# An antibody Fv against a metal-sensing transcriptional repressor

The target is a metal-sensing transcriptional repressor from Actinomycetota, and the sequence shown may be just one domain of it. The antibody's site lies on helices, where lysines and arginines mix with glutamines and small or nonpolar residues.

Target sequence: MKGKTAVAKNSHALEDQEQLDAVIKRMKRAQGQVAAVVRMLEEGRSCEEVVHQMAAVGKAVNTAAFTLISASLKECLIEDGRDLDQTTEKLQKLFLSLA

Starting Fv: VH: EVQLVESGGGLVQPGGSLRLSCAASGYTFTDYYINWVRQAPGKGLEWVGRIFPEEDDIQYSGKFKGRFTISADTSKNTAYLQMNSLRAEDTAVYYCARADDDFESGLDVWGQGTLVTVSS VL: DIQMTQSPSSLSASVGDRVTITCRSSQSINDDDPYNSLEWYQQKPGKAPKLLIYKASNLQSGVPSRFSGSGSGTDFTLTISSLQPEDFATYYCFQLDELTATFGQGTKVEIK

Structure prediction before any mutation:
């Protein structure tokens, strides 16, 4: 039963505003890095340069996703009233989908 | 207190190599860019490059690409500038400076600089 | 690469004067682009630079309100409304985006 989270079906929206802001900030940075990749491709930059920038994009997105997953798990554990095994399994699947 | 301290400067011969360090303290190292900026004696500021350590996201001025390499060690809260094939025109004070991770607006904290002299 | 040109290269002024320094970019800088920034720095002899203005017009915390920045596109201005003795220094504009960054050549403000 998810009485305190009220909105979650399989997972809930993150309520910790500090953690949510951190994830948003990381994603906004990733958005800029994607724009850089597009500019590099349009300018005809070397494949090596473009791939290195793409790798940085991937790290930025994965870091944001990990932060989101970790913060969501923490909230679920603090507000204990959920099936912990099911919640952990869903978060594990989400994490593995980033690989 | 937020601090950046550069080290590793000194006298080096043309063609030589030198590694500068920028040790950071008083803040979360992985949340900020570290920029390298140099200033030749009596001259203006010149941007060398930057790194976002958390993601190893690195950009260089086109002038230094291939000769200078920026890196960071997040376990030591330290950024590095590896300089190779040094020339007389590389003689300068080298600063590190941090910028918030909100798209690199503002170099709000600077180190005191370390002098690199390239001379025979 | 972006080329930044400051005008003038140097100037002489008296305490109380209004001082205006301009910075021109070889490429248009879009203020609405979150990844573009135009910044102003002050440097006194023997010291590291100090941030004054970021995002063209935002005053850095602790910087006196006599400093202001304005401009868009390729033309930007730093204004000191009433010059004080501690304002004699060299001023630099600095432009960056997600790929690169460039300082202007500097403007030396000297006592008349």
């Amino acid at each position: 039963m998810k009485g305190k989270t009220a909105v979650a079906k399989n997972s809930h929206a993150l309520e910790d505003q500090e953690q949510l802001d951190a994830v948003i900030k990381r994603m906004k940075r990733a958005q800029g890095q994607v724009a850089a990749v597009v500019r590099m491709l349009e300018e005809g930059r070397s494949c090596e340069e473009v791939v290195h920038q793409m790798a940085a994009v991937g790290k930025a997105v994965n870091t944001a996703a990990f932060t989101l997953i970790s913060a969501s798990l923490k909230e679920c554990l603090i507000e204990d009233g959920r099936d912990l095994d099911q919640t952990t399994e869903k978060l594990q699947k989400l994490f593995l989908s980033l690989a | 207190e937020v601090q950046l301290v550069e080290s590793g400067g000194g006298l080096v011969q043309p063609g030589g190599s030198l590694r500068l360090s920028c040790a950071a303290s008083g803040y979360t190292f992985t949340d900020y860019y570290i920029n390298w900026v140099r200033q030749a004696p009596g001259k203006g500021l010149e941007w060398v490059g930057r790194i976002f350590p958390e993601e190893d996201d690195i950009q260089y001025s086109g002038k230094f690409k291939g000769r200078f390499t920026i890196s960071a060690d997040t376990s030591k809260n330290t950024a590095y500038l590896q300089m190779n094939s040094l020339r007389a025109e590389d003689t300068a004070v080298y600063y590190c400076a941090r910028a918030d991770d909100d798209f690199e607006s503002g170099l709000d904290v600077w180190g005191q600089g370390t002098l690199v002299t390239v001379s025979s | 690469d972006i080329q930044m040109t400051q005008s003038p290269s140097s100037l002489s002024a008296s305490v109380g004067d209004r001082v205006t320094i301009t910075c021109r970019s070889s490429q248009s800088i879009n203020d609405d682009d979150p990844y573009n920034s135009l910044e102003w720095y002050q440097q006194k002899p023997g010291k590291a630079p100090k941030l004054l203005i970021y995002k063209a017009s935002n005053l850095q915390s602790g910087v006196p309100s006599r400093f202001s920045g304005s401009g868009s596109g390729t033309d930007f201005t730093l204004t000191i409304s009433s010059l004080q003795p501690e304002d004699f220094a060299t001023y630099y504009c600095f432009q960056l985006d997600e790929l690169t960054a460039t300082f202007g050549q500097g403007t030396k403000v000297e006592i008349k």

Residues are numbered sequentially along each chain, rather than by an antibody numbering scheme. All structures are computed, and each change in binding reflects how a model rates the predicted interface, not a measurement. Each mutant is built on the running best and compared with it.

## CDR-L3 and CDR-H2 on the target's helices

Light-chain E98, in CDR-L3, packs on the target's A36 and forms a salt bridge with its R39. The edit E98M is predicted to be beneficial, and this mutant becomes the running best.

The methionine gives up those contacts and settles against the target's G32 and Q33. Elsewhere, heavy-chain E54 gains a salt bridge with target R26, and heavy-chain D101 packs on target R29. Glycine leaves a helix surface exposed, and covering it with a flexible nonpolar side chain may be worth more than the lost charge pair.

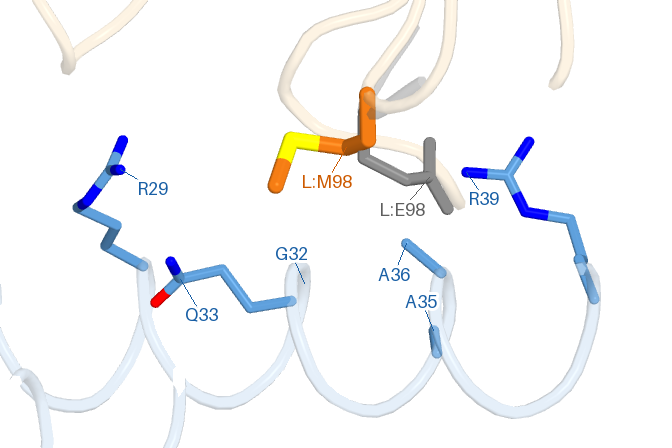
Light-chain E98M near target G32, Q33, A36 and R39, with the old side chain in gray, the new one in orange and target residues in blue. Throughout, dashed lines are the polar contacts of just the one model drawn; the text counts only contacts that most of the models share.

Heavy-chain F52H is paired with light-chain L99F. F52, in CDR-H2, rests on the target's R29, while L99, in CDR-L3, lies against its A36, R39 and M40. The modelled interface deteriorates.

The histidine still packs on R29 and adds a hydrogen bond to it. The phenylalanine keeps R39 and M40 but trades A36 for target R45. Salt bridges from heavy-chain D57 to target R29 and from heavy-chain D102 to target K25 disappear. Those losses may explain the result, though neither edit can be blamed alone.

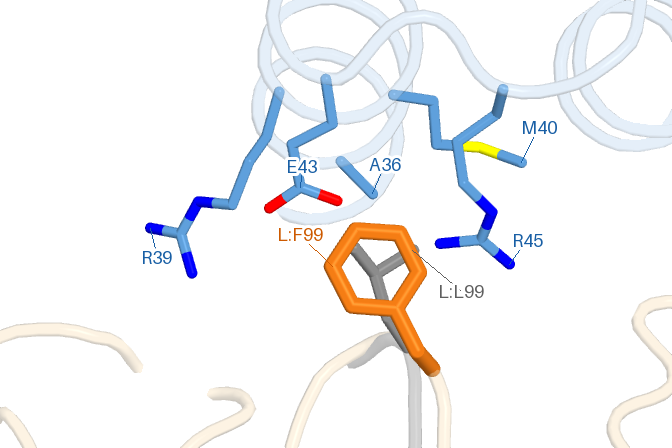
Light-chain L99F with target A36, R39, M40, E43 and R45.

Heavy-chain E55, in CDR-H2, forms a salt bridge with the target's R29, hydrogen-bonds to its Q33 and packs on its K59 and A60. E55Y is expected to reduce affinity.

The tyrosine lies against target R29, K59, A60 and T63 and hydrogen-bonds to R26, but the salt bridge and the bond to Q33 are gone. Heavy-chain D102 also loses contact with target K25. Broader packing apparently cannot replace a negative charge between an arginine and a lysine.

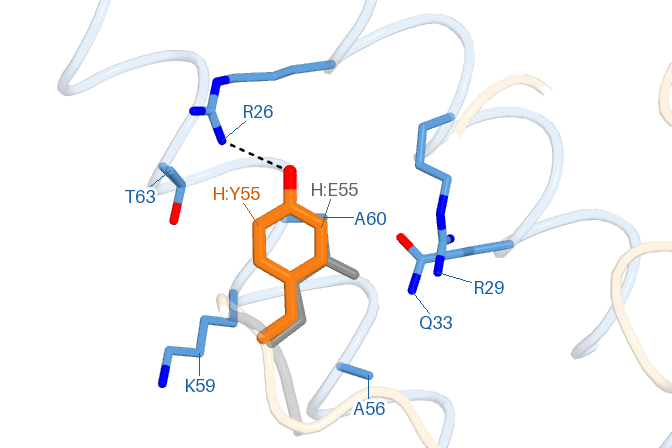
Heavy-chain E55Y with target R26, R29, Q33, K59, A60 and T63.

Light-chain L99G removes the side chain that covers the target's A36, R39 and M40. This mutant is predicted to be strongly deleterious.

The model cannot place the antibody with confidence, so there are no new contacts to interpret. This patch probably needs a substantial side chain over it, and glycine may also loosen the loop.

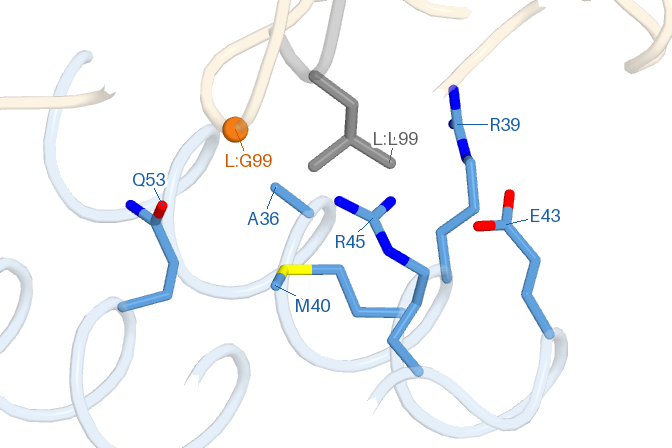
Light-chain L99G with target A36, R39 and M40.

## The surface around the target's Q33, H52 and Q53

Heavy-chain D57, in CDR-H2, makes a salt bridge with the target's R29, hydrogen-bonds to its Q33 and Q53, and touches its A56. With D57W the modelled interface improves, and the tryptophan is carried forward in the running best.

The indole spreads across target Q33, A36, V37, Q53 and A56. The aspartate's polar bonds are lost, as is the packing of heavy-chain Y33 on target R29. Alanines, valine and glutamine methylene groups offer a largely nonpolar surface, which a broad ring probably buries better than a small acid does.

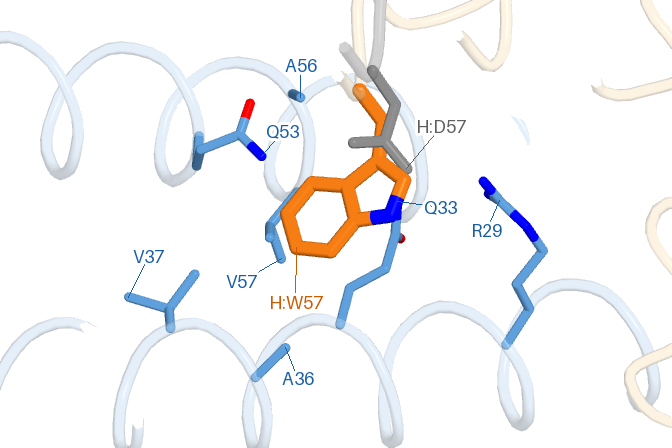
Heavy-chain D57W with target R29, Q33, A36, V37, Q53 and A56.

Heavy-chain Y33I and light-chain M98I come together. Y33, in CDR-H1, hydrogen-bonds to the target's R29, and M98 covers its G32 and Q33. The pair is expected to reduce affinity sharply.

The heavy-chain isoleucine finds no stable contact, and the light-chain one touches only target A36. New bonds, including a salt bridge from heavy-chain D101 to target R29, do not compensate. Isoleucine lacks tyrosine's hydroxyl and methionine's reach, and either shortcoming could matter.

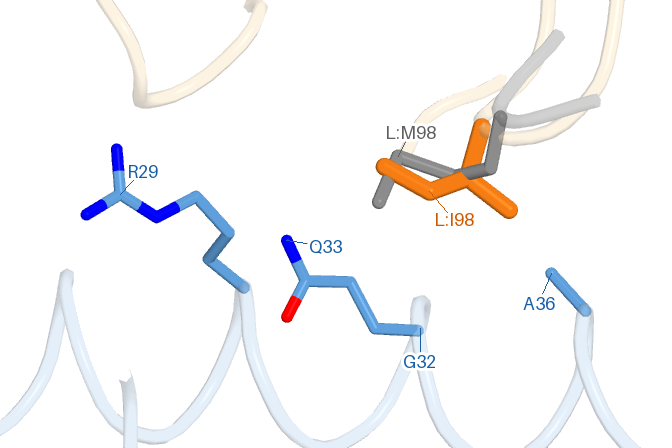
Light-chain M98I with target R29, G32, Q33 and A36.

Heavy-chain D56, in CDR-H2, meets the target through a backbone hydrogen bond to H52. Replacing it in D56G is predicted to be deleterious.

The backbone bond survives, and heavy-chain D101 even gains packing on target K25 and a salt bridge with target R29. The contacts therefore do not explain the decline.

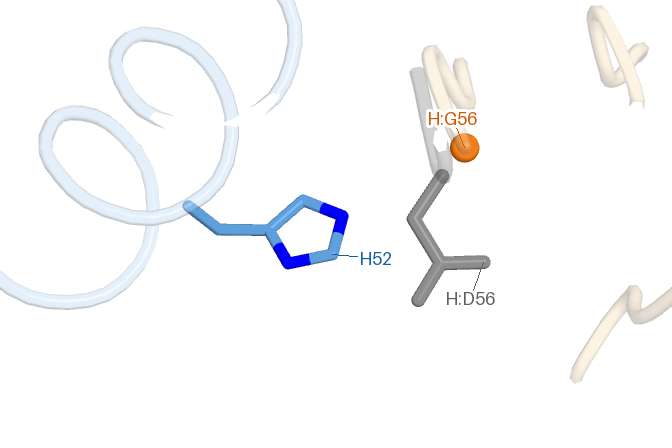
Heavy-chain D56G beside target H52.

Heavy-chain D56Q puts a neutral amide at the same position, where the aspartate's backbone bonds to the target's H52. Here too the modelled interface deteriorates.

Again the bond persists and heavy-chain D101 pairs with target R29. Since glycine and glutamine both fall short, the aspartate may help through the loop's shape or through longer-range attraction to this basic site.

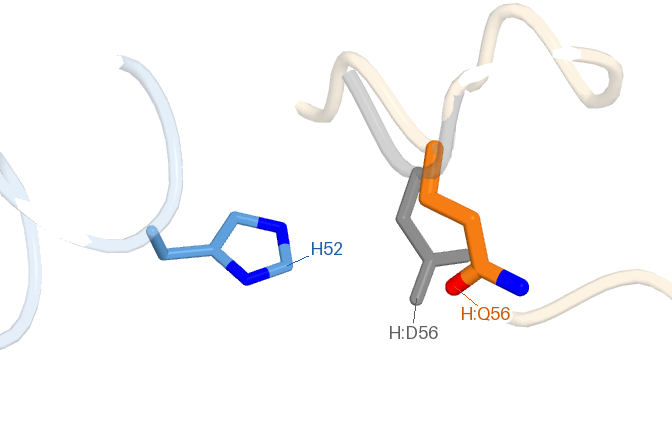
Heavy-chain D56Q beside target H52.

## Light-chain contacts and the heavy-chain loops

Light-chain L99Y places a phenol ring where leucine meets the target's A36, R39 and M40. The edit is predicted to be neutral, and the running best keeps its leucine.

The tyrosine holds A36 and R39, leaves M40 and hydrogen-bonds to target E43. Meanwhile, light-chain D97 loses its salt bridge with target R39, heavy-chain D101 loses one with target K25, and light-chain Y35 loses its bond to the backbone of target K28. Gains and losses seem to cancel.

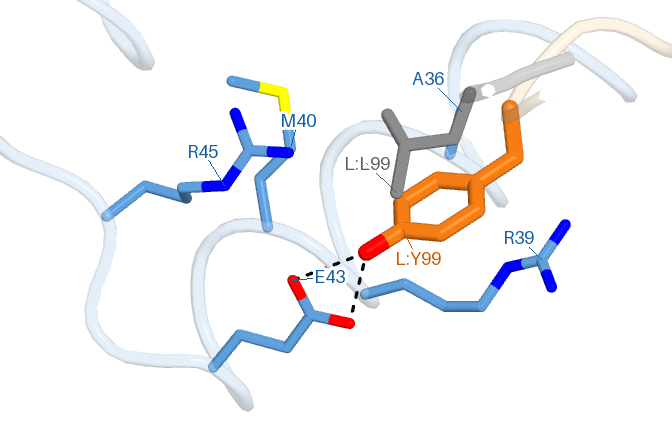
Light-chain L99Y with target A36, R39, M40 and E43.

Heavy-chain W57Q/D102S alters both the tryptophan spanning the target's Q33, A36, V37, Q53 and A56 and a CDR-H3 aspartate that only grazes its K25. The modelled interface deteriorates severely.

The serine remains at the fringe of K25, while the glutamine retains only A56. Nearby, heavy-chain D56 and I58 lose their backbone hydrogen bonds to target H52 and Q53. Removing the ring is the likelier cause, as it may steady this stretch of CDR-H2, but the two edits are not separated.

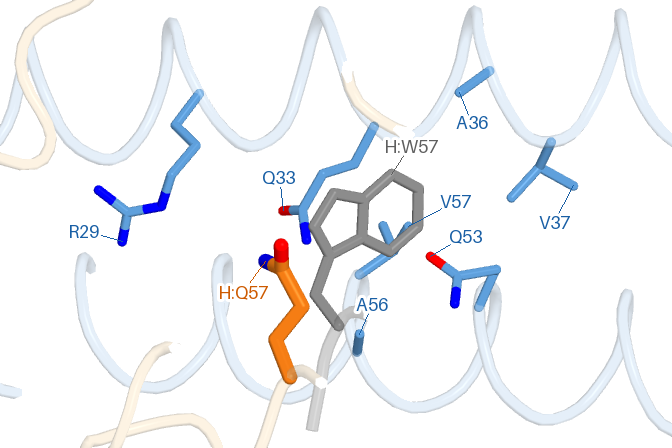
Heavy-chain W57Q with target Q33, A36, V37, Q53 and A56.

Light-chain Y35, in CDR-L1, hydrogen-bonds to the backbone of the target's K28 and packs on its G32. Y35W is expected to leave affinity about the same and is not kept.

The tryptophan lies along target K28, R29 and G32 without the hydrogen bond. Its wider contact plausibly offsets the missing hydroxyl.

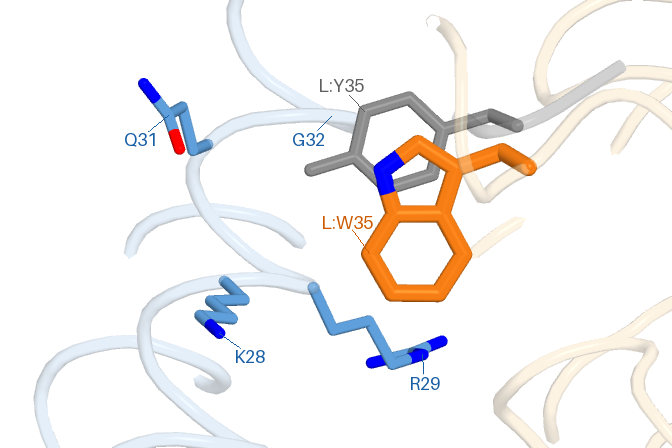
Light-chain Y35W with target K28, R29 and G32.

## Between the target's R29 and K59

In the running best, heavy-chain E55 pairs with the target's R29, hydrogen-bonds to its Q33 and packs on its A56, K59 and A60. E55S is predicted to be deleterious.

Serine preserves the packing but makes neither polar bond. Heavy-chain E54 and D101 both form salt bridges with target R29, yet these seem unable to stand in for an acid at heavy-chain position 55.

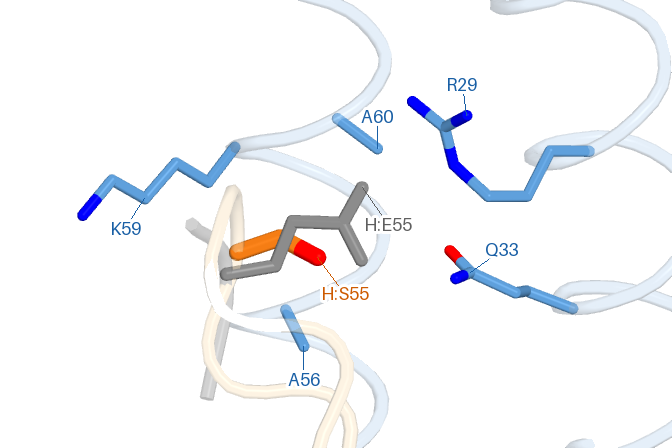
Heavy-chain E55S with target R29, Q33, A56, K59 and A60.

Heavy-chain E55D shortens the acid that binds the target's R29 and Q33, while light-chain D32K reverses a CDR-L1 charge that has no lasting target contact. This mutant is expected to enhance affinity, and both edits enter the running best.

The aspartate keeps the salt bridge, the hydrogen bond and the packing on target A56 and K59, though not on A60. Its neighbor, heavy-chain D56, gains a salt bridge with K59. The new lysine also has no stable target contact. A shorter acid may seat the loop more closely, but an indirect contribution from the lysine cannot be excluded.

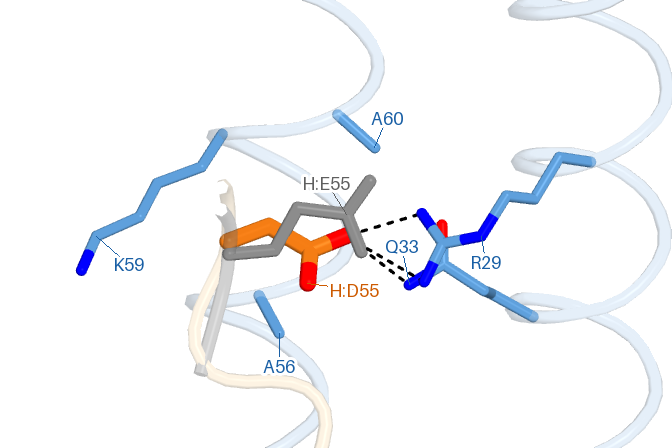
Heavy-chain E55D with target R29, Q33, A56, K59 and A60.

Heavy-chain D55M/W57H replaces the acid bound to the target's R29 and Q33, along with the ring covering its Q33, A36, V37, Q53 and A56. A large drop in affinity is predicted.

No reliable binding pose emerges. Losing the charge and shrinking the ring may each contribute, in shares this mutant cannot reveal.

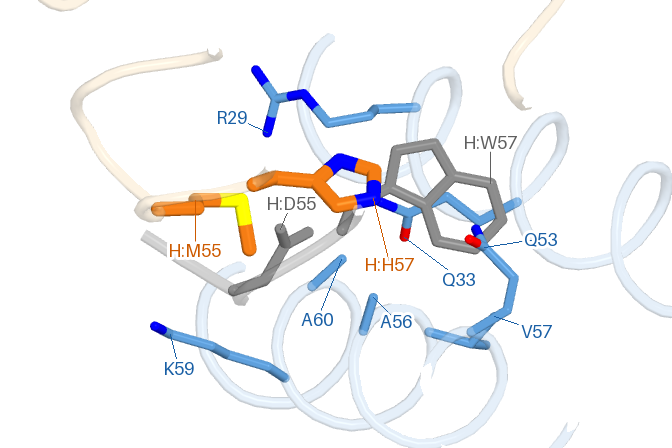
Heavy-chain W57H and D55M with target R29, Q33, Q53, A56 and K59.

Heavy-chain D55Q puts an amide in place of the acid that binds the target's R29 and Q33 and packs on its A56 and K59. The modelled interface deteriorates.

Glutamine hydrogen-bonds to target R29, Q33 and the backbone of A56, but cannot form a salt bridge. Heavy-chain Y33 loses its bond to R29, while heavy-chain E54 and D101 pair with that arginine. As with tyrosine and serine, the missing charge is the likely problem.

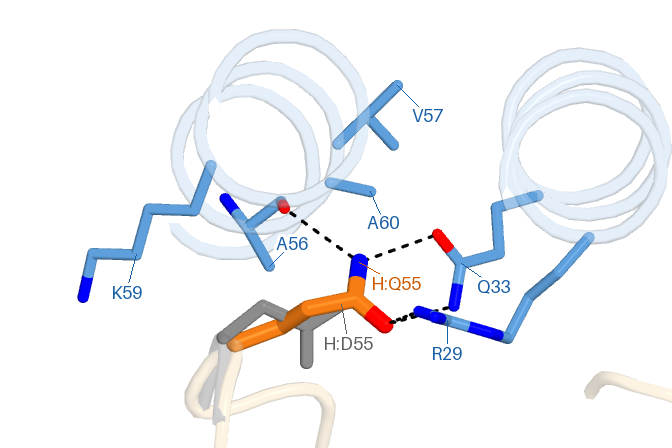
Heavy-chain D55Q with target R29, Q33, A56, K59 and A60.

## The whole interface

The best design overall carries heavy-chain E55D/D57W and light-chain D32K/E98M. Its modelled interface is confident and greatly improved over the start.

Final Fv: VH: EVQLVESGGGLVQPGGSLRLSCAASGYTFTDYYINWVRQAPGKGLEWVGRIFPEDDWIQYSGKFKGRFTISADTSKNTAYLQMNSLRAEDTAVYYCARADDDFESGLDVWGQGTLVTVSS VL: DIQMTQSPSSLSASVGDRVTITCRSSQSINDKDPYNSLEWYQQKPGKAPKLLIYKASNLQSGVPSRFSGSGSGTDFTLTISSLQPEDFATYYCFQLDMLTATFGQGTKVEIK

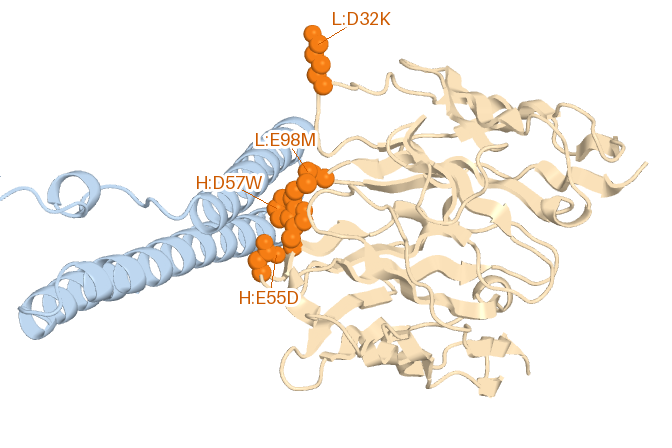
The final complex, with the target in pale blue, the antibody in pale orange and the side chains that differ from the start as orange spheres.

The predictions favor acids facing the target's basic residues. The clearest case is heavy-chain position 55, against target R29, with aspartate in the best design. Heavy-chain D56 is also preferred and ends up beside target K59. Heavy-chain E54 meets target R26, heavy-chain D101 and D102 meet target K25, and light-chain D97 meets target R39, though none of these is tested alone. Heavy-chain Y33 and F52 also surround target R29.

On the less polar surface, the predictions favor broad packing: tryptophan at heavy-chain 57 across target Q33, A36, V37, Q53 and A56, and methionine at light-chain 98 over target G32 and Q33. Light-chain 99 needs a sizeable side chain over target A36 and R39, with leucine and tyrosine about equal. Light-chain 35 accepts tyrosine or tryptophan.

The models argue against uncharged residues at heavy-chain 55 or 56, glycine at light-chain 99 and, judging partly from paired edits, smaller side chains at heavy-chain 57.